# A nanobody against an archaeal UL30 family ribosomal protein

The target is a UL30 family ribosomal protein from a Micrarchaeota archaeon.

Target sequence: MLIAIIRVRGSIGVTHKVAETMKQLHLTRKNHCVVIEETETLKGMLQKVKDYVTWGELTEETNKKISAKGKQPYRLNPPKGGFKGSIKQPYPKGALGNRKEKINDLVNRML

Starting nanobody sequence: EVQLVESGGGLVQAGGSLRLSCVASGITDLSPNMAWYRQPPGNERDWVATIFFPGIFYADSVKGRFTVSRDNAKNTLYLQMNSLEPEDTATYYCWDRDSGIWGQGTLVTVSS

Predicted structure:
């Protein structure tokens, strides 16, 4: 199962633990996106960085579209219409954390 | 002209170990985004591990038994497989996730 992970917040004030996890995920800049297989290890990594990223299950259709951008991490545009919520609060009130299948809508607004 | 060639497969008894190699040619640097897949006989390809340097990710079924590594000087990706089980029997493929190029595979057979 493919997961898309998007960095929402920048690097100011992040702990060393968060910065190291972001480096391992290749999510070192805002609006970068990676697509990777879901595992228990990835779920643990996402919990460490949950205050800086949003993620969810990627459909085959959306994966095909984003893959056309070339190499990962994908350098996405800021989302059309914004993140539709605070970048400091979890989805659905804000932009952060697991947004399940709604990640596909966000990716498409960032292409 | 990028080519990937796997080697190191063979017959091994359960509990044994093998190290697979994937040699890349036609590139100056090994892609930072490589993976191992396997295809059990009569089944679809299953993901085994991804190296997205510096990140390394494993399928839950192989975590703790398999280790991915790379030697950039040799343009080679490795898969160290320990504590092999009959369920690990498959043709193992390396894959450059950025270019989409697959190797031809190397067969691993684990007997009980």
């Amino acid at each position: 199962m493919l997961i898309a992970i998007i960095r929402v917040r920048g690097s100011i004030g992040v702990t060393h633990k968060v910065a190291e996890t972001m480096k391992q995920l290749h999510l070192t800049r805002k609006n970068h996106c990676v697509v990777i297989e879901e595992t228990e290890t990835l779920k643990g990594m996402l919990q460490k960085v949950k205050d800086y990223v949003t993620w969810g299950e990627l459909t085959e259709e959306t994966n095909k579209k984003i893959s056309a951008k070339g190499k990962q991490p994908y350098r996405l545009n800021p989302p059309k219409g914004g993140f539709k919520g605070s970048i400091k609060q979890p989805y659905p009130k804000g932009a952060l954390g697991n947004r399940k299948e709604k990640i596909n809508d966000l990716v498409n607004r960032m292409l | 002209e990028v080519q990937l060639v796997e080697s190191g497969g063979g017959l091994v008894q359960a509990g044994g170990s093998l190290r697979l190699s994937c040699v890349a040619s036609g590139i100056t640097d090994l892609s930072p985004n490589m993976a191992w897949y396997r295809q059990p006989p009569g089944n679809e390809r299953d993901w085994v591990a991804t190296i997205f340097f510096p990140g390394i990710f494993y399928a839950d079924s192989v975590k703790g038994r398999f280790t991915v590594s790379r030697d950039n000087a040799k343009n080679t990706l490795y898969l160290q497989m320990n504590s092999l089980e009959p369920e690990d029997t498959a043709t193992y493929y390396c894959w450059d996730r950025d270019s989409g190029i697959w190797g031809q595979g190397t067969l691993v057979t684990v007997s009980s």

Every structure here is a computed model, and every outcome is a prediction rather than a measurement.

## CDR3 and CDR2 at the target surface

The first trial makes the substitution Asp98→Thr in the nanobody's CDR3 (numbering is sequential along each chain). Asp98 lies against target Lys71. The result is a predicted loss, and the starting design remains the parent sequence. The variant cannot be placed reliably on the target, so its contacts are unknown. Removing a negative charge from beside a lysine is a plausible cost.

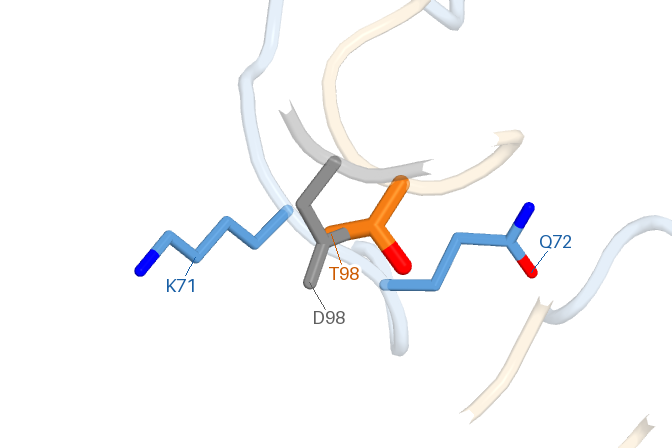
Asp98→Thr near target Lys71 and Gln72, with the old side chain gray, the new one orange and target residues blue. Each close-up shows one of several predicted models, with close polar atoms joined by dashes; the text follows the consensus of the predictions, so the two can differ.

Phe57→Tyr alters a CDR2 ring that rests on target Leu25, Ile36 and Met45. This is predicted to destabilize the complex and is dropped. No dependable binding mode emerges, but those neighbors are all nonpolar, and an added hydroxyl could be buried among them without a hydrogen-bond partner.

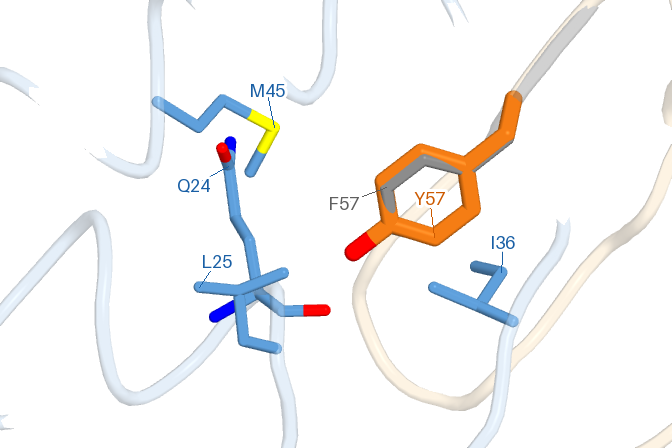
Phe57→Tyr laid onto the parent pose, with target Gln24, Leu25, Ile36 and Met45.

The next trial combines Phe53→Pro and Phe57→Asn. Phe53 makes a backbone hydrogen bond with target His26, while Phe57 covers the nonpolar patch just described. Predicted affinity decreases, and neither substitution is kept. The variant's placement is uncertain. Proline restricts the backbone and asparagine offers little hydrophobic surface, so either could be responsible.

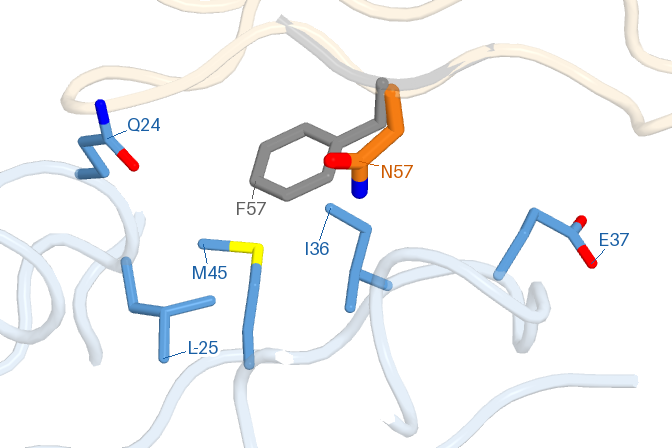
Phe57→Asn laid onto the parent pose, with target Gln24, Leu25, Ile36, Glu37 and Met45.

Gly55→Arg adds a side chain at a CDR2 position that only grazes target Gln24. The variant is predicted to bind more tightly and becomes the parent sequence. Arg55 lies against Gln24 and Met45, and the nanobody shifts on the target. Its Phe52 gains contact with Leu25 and Ile36, and its Phe57 with Thr41. In exchange, Phe52 gives up a backbone hydrogen bond with target His26, and Pro54 leaves Lys23 and His26. Arginine forms no salt bridge here, so the benefit probably comes from its hydrocarbon stem and the new seating of the loop.

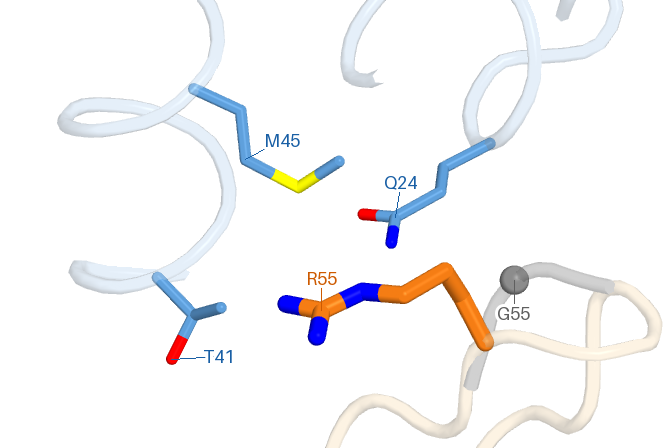
Gly55→Arg with target Gln24, Thr41 and Met45.

## CDR1 and the Gln24–Met45 surface

In CDR1, Asn33→Tyr replaces a residue that just brushes target Gln72. A large predicted loss follows, and Asn33 stays. The model gives no trustworthy arrangement of the two proteins. A faint contact need not mean spare room, and the ring may crowd the target or neighboring nanobody residues.

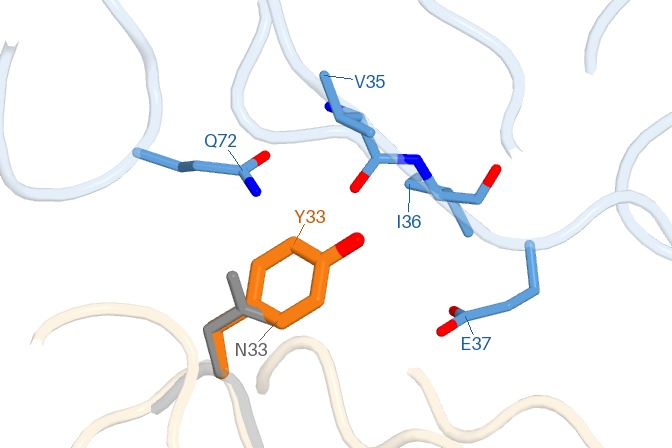
Asn33→Tyr laid onto the parent pose, with target Val35, Ile36, Glu37 and Gln72.

Thr28→Ser and Arg55→Leu are tried together. Thr28, in CDR1, has no persistent contact with the target, whereas Arg55 touches Gln24 and Met45. Predicted affinity increases, and both substitutions enter the parent sequence. Ser28 still makes no lasting contact, Leu55 keeps the same partners as arginine, and Phe57 now also reaches target Thr39. A compact nonpolar side chain should suit methionine, although the trial cannot apportion credit between the two changes.

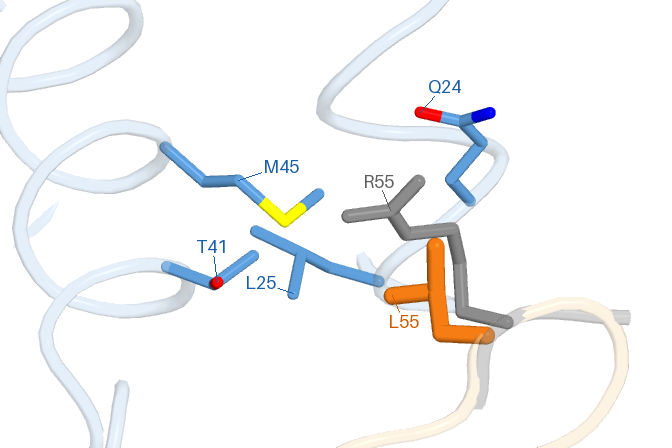
Arg55→Leu with target Gln24, Leu25, Thr41 and Met45.

Another pairing is Leu55→Phe with Arg97→Met. Leu55 sits against target Gln24 and Met45, and Arg97, in CDR3, lightly touches Leu2, Val35, Glu37 and Gln72. The combination is predicted to be strongly damaging and is discarded. With no reliable model of the complex, two explanations remain open: the ring may fit poorly at position 55, or methionine may sacrifice a useful positive charge near Glu37.

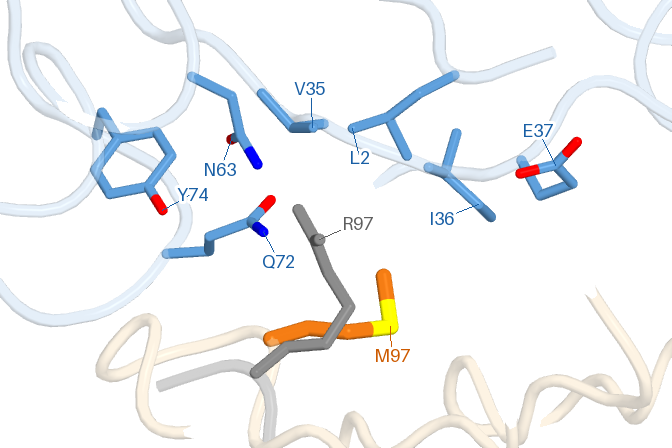
Arg97→Met with target Leu2, Val35, Ile36, Glu37, Asn63, Gln72 and Tyr74.

## Around target Lys71, Met45 and His26

Asp98→Tyr returns to the CDR3 aspartate, which now both contacts target Lys71 and hydrogen-bonds to the backbone of Gln72. Predicted affinity decreases sharply, so Asp98 is retained. The variant finds no convincing position on the target. Threonine and tyrosine differ greatly in size but both lack the carboxylate, which suggests that this group matters.

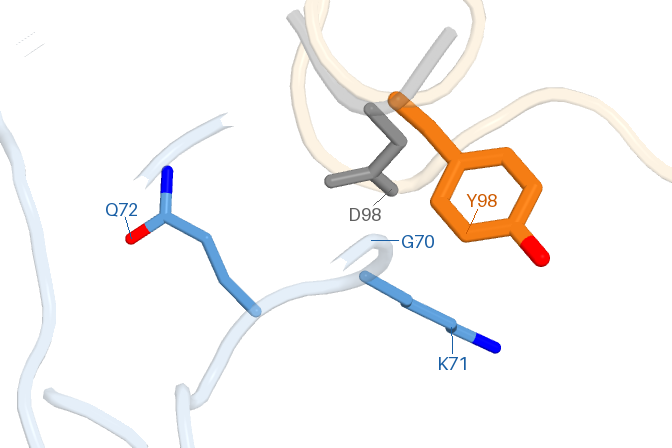
Asp98→Tyr with target Gly70, Lys71 and Gln72.

Leu55→Tyr changes only the residue lying against target Gln24 and Met45. The variant is predicted to bind far more weakly, and the parent sequence stands. Its binding mode is unresolved. Taken with the earlier variant containing Phe55, this suggests that a rigid aromatic ring fits badly where leucine or a flexible arginine can be accommodated.

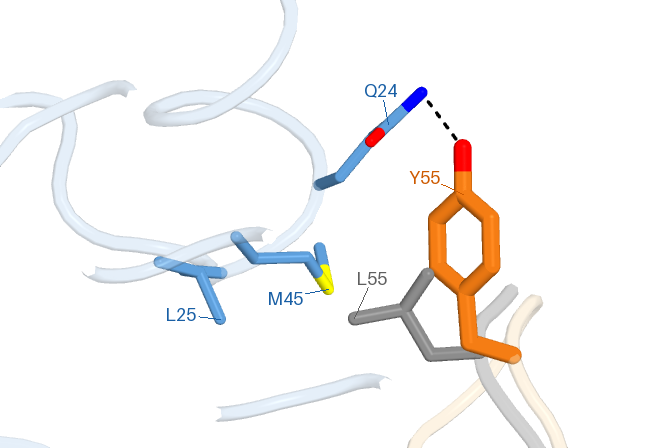
Leu55→Tyr with target Gln24, Leu25 and Met45.

Phe52→Tyr modifies a CDR2 ring surrounded by target Leu25, His26, Val34, Ile36 and Gln72. The outcome is a predicted loss, and phenylalanine stays. Tyr52 keeps all those neighbors and adds hydrogen bonds to the Leu25 backbone and to His26, so the contacts alone do not explain the result. Burying a hydroxyl means stripping water from it, and the new bonds may not repay that cost.

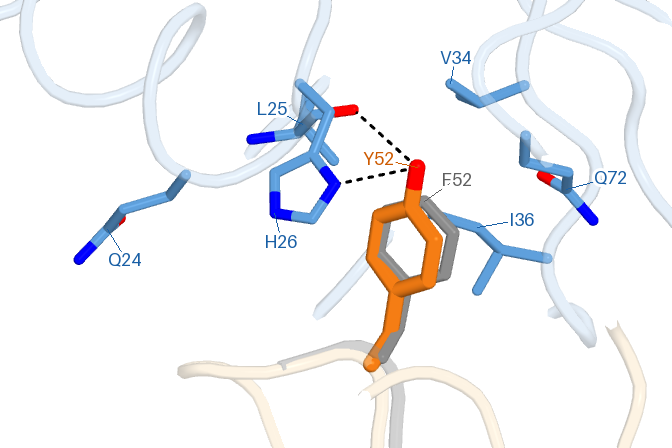
Phe52→Tyr with target Gln24, Leu25, His26, Val34, Ile36 and Gln72.

Leu55→Ala shortens the side chain that meets target Gln24 and Met45. It is predicted to destabilize the complex and is not carried forward. Ala55 only skims Gln24 and no longer reaches Met45, while Phe57 loses its contact with target Thr39. Being nonpolar is apparently not enough: the side chain also needs reach.

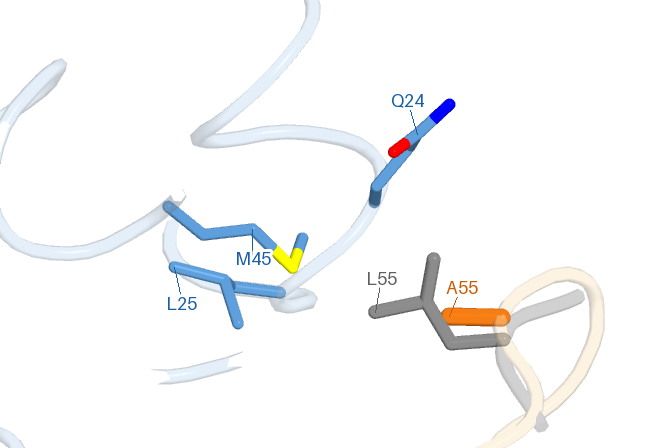
Leu55→Ala with target Gln24, Leu25 and Met45.

## The base of CDR3 and CDR2 positions 52 to 54

Trp95→His changes a CDR3 residue that makes no regular contact with the target. This substitution is predicted to be advantageous and joins the parent sequence. His95 makes no such contact either, so the interface offers no direct explanation. A smaller ring might let CDR3 settle differently, but that is conjecture.

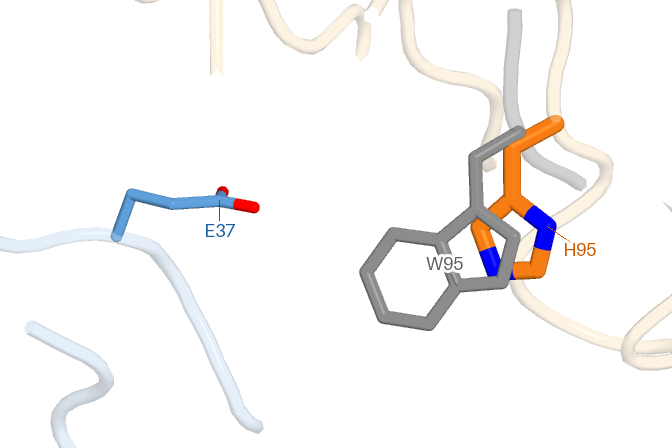
Trp95→His with target Glu37.

Phe52→Val and Pro54→Val come as a pair. Phe52 nestles among target Leu25, His26, Val34, Ile36 and Gln72, and Pro54 now touches Gln24. Together they bring a large predicted loss, and both are rejected. The complex cannot be modelled with confidence. Valine probably leaves much of the ring's space empty, though a changed loop shape at position 54 could also contribute.

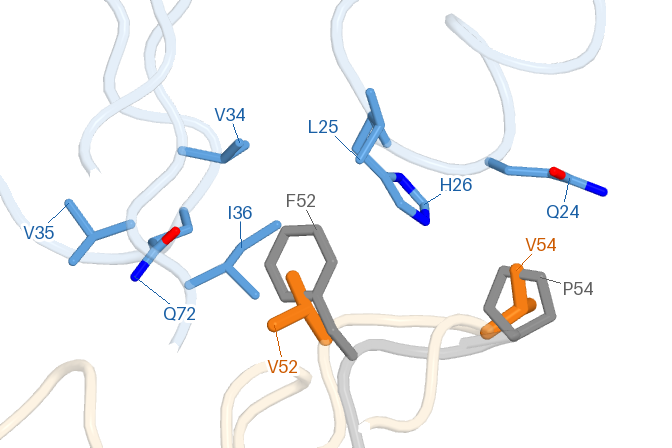
Phe52→Val and Pro54→Val with target Gln24, Leu25, His26, Val34, Val35, Ile36 and Gln72.

Phe53→Leu replaces the residue whose backbone hydrogen-bonds with target His26. The substitution is predicted to be tolerated, with essentially no change in affinity, and the parent sequence keeps Phe53. Leu53 preserves the hydrogen bond, although Phe52 loses contact with target Leu25. A backbone interaction can survive a change of side chain, which may explain the neutral result.

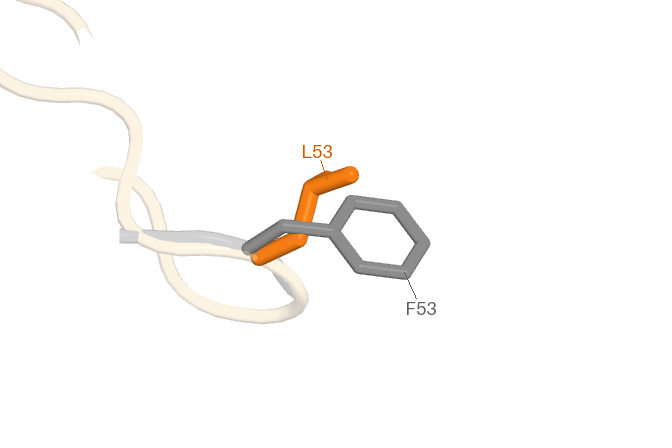
Phe53→Leu, with no target residue close enough to be drawn.

Phe52→Gln puts an amide in place of the ring that contacts target Leu25, His26, Val34, Ile36 and Gln72. Predicted affinity decreases steeply, and the substitution is set aside. No credible bound arrangement is found. Because position 52 changes alone here, the loss can be assigned to it. Glutamine is probably too polar and too slender for this largely hydrophobic site.

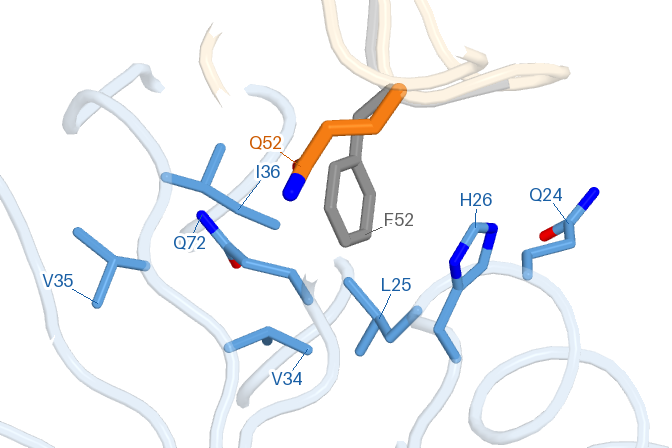
Phe52→Gln laid onto the parent pose, with target Gln24, Leu25, His26, Val34, Val35, Ile36 and Gln72.

Pro54→Glu exchanges the proline touching target Gln24 for a flexible, acidic residue. This gives a predicted gain, and Glu54 becomes part of the parent sequence. It has no consistent target contact itself, but its neighbors rearrange. Phe53 now rests against target His26 instead of making the backbone hydrogen bond, Phe52 loses contact with His26, and Leu55 loses contact with Leu25. These changes do not clearly account for the gain, though removing proline may let the loop relax.

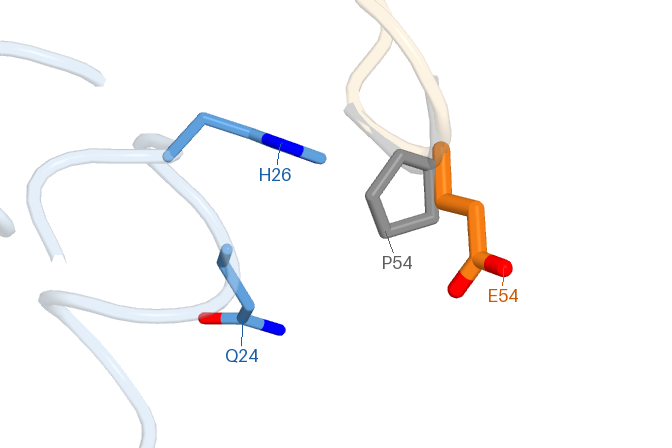
Pro54→Glu with target Gln24 and His26.

## CDR2 from target Glu37 to His26

Thr50→Trp is combined with Phe52→Arg in CDR2. Thr50 hydrogen-bonds to target Glu37, and Phe52 contacts Leu25, Val34, Ile36 and Gln72. The pair is predicted to destabilize the complex severely, and neither is adopted. The variant has no well-supported placement. Tryptophan replaces a small hydrogen-bonding group with bulk, while arginine brings charge into a nonpolar site, and their effects cannot be separated.

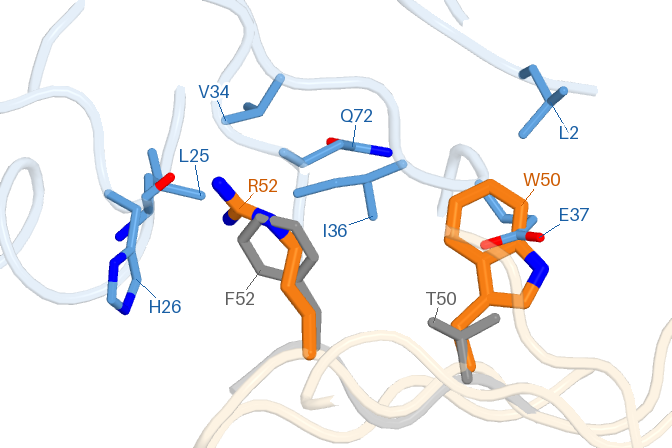
Thr50→Trp and Phe52→Arg laid onto the parent pose, with target Leu2, Leu25, His26, Val34, Ile36, Glu37 and Gln72.

Leu55→Asn places a polar residue of similar size where leucine meets target Gln24 and Met45. The variant is predicted to bind more weakly, so Leu55 remains. Asn55 hydrogen-bonds to the Gln24 backbone, and Glu54 gains a hydrogen bond to target His26, but the contact with Met45 disappears. As at position 52, added hydrogen bonds do not ensure improvement. Nonpolar contact with Met45 seems to be worth more.

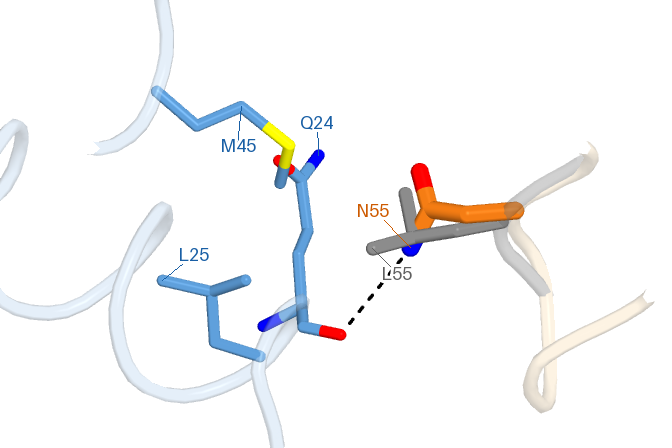
Leu55→Asn with target Gln24, Leu25 and Met45.

Phe53→Met replaces the ring now lying against target His26. The substitution is predicted to be damaging and is not kept. Met53 still touches His26, so the contacts leave the loss unexplained. A flexible chain may make a poorer partner for histidine than a flat ring does. The neutral leucine result is not directly comparable, because position 53 then engaged His26 through its backbone.

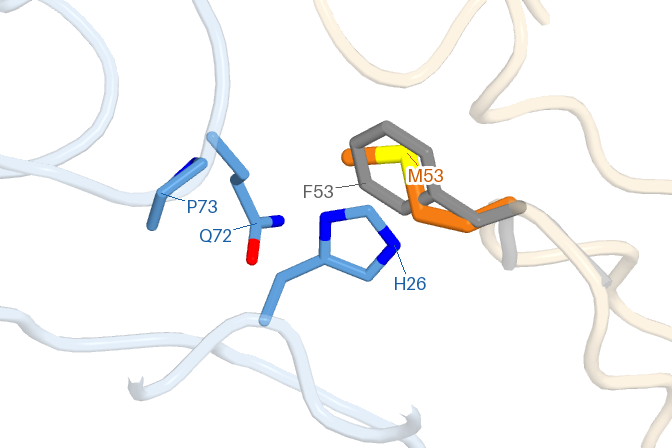
Phe53→Met with target His26, Gln72 and Pro73.

## What this target wants from a binder

The best design overall carries Thr28→Ser, Pro54→Glu, Gly55→Leu and Trp95→His. It is predicted to bind far more tightly than the starting nanobody, and its interface is modelled with confidence.

Final nanobody sequence: EVQLVESGGGLVQAGGSLRLSCVASGISDLSPNMAWYRQPPGNERDWVATIFFELIFYADSVKGRFTVSRDNAKNTLYLQMNSLEPEDTATYYCHDRDSGIWGQGTLVTVSS

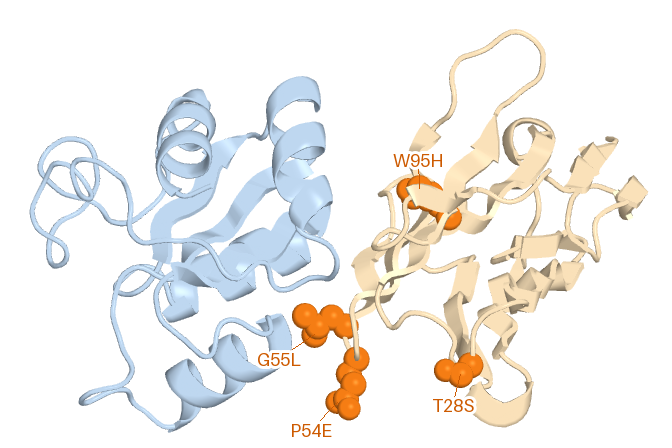
The final complex, with the target pale blue, the nanobody pale orange and the side chains that differ from the start as orange spheres.

The predictions favor a hydrophobic CDR2 at the heart of the interface. Nanobody Phe52 covers target Leu25, Val34, Ile36 and Gln72, while Phe57 covers Ile36, Thr39, Thr41 and Leu42. Both fare best as phenylalanine, and even an added hydroxyl is disfavored. Position 55 is best served by a medium-sized aliphatic side chain that reaches target Gln24 and Met45. Position 53 keeps its ring against target His26, although leucine is tolerated in an earlier background.

Polar contacts border this core. Target Glu37 takes hydrogen bonds from the nanobody's framework Tyr37 and from Thr50, and forms a salt bridge with Arg97, which also hydrogen-bonds to the target's Val35 backbone. Framework Trp47 lies against target Glu37 and Thr39. None of these nanobody residues is changed alone, so their individual importance is inferred from the model. The evidence is more direct for an aspartate at position 98, beside target Lys71 and the Gln72 backbone. Glu54 and His95 are also favored, despite lacking lasting target contacts.

The predictions argue against tyrosine at positions 33, 55 and 98, against alanine or asparagine at 55, against methionine at 53, and against making the hydrophobic core more polar, even when doing so adds hydrogen bonds.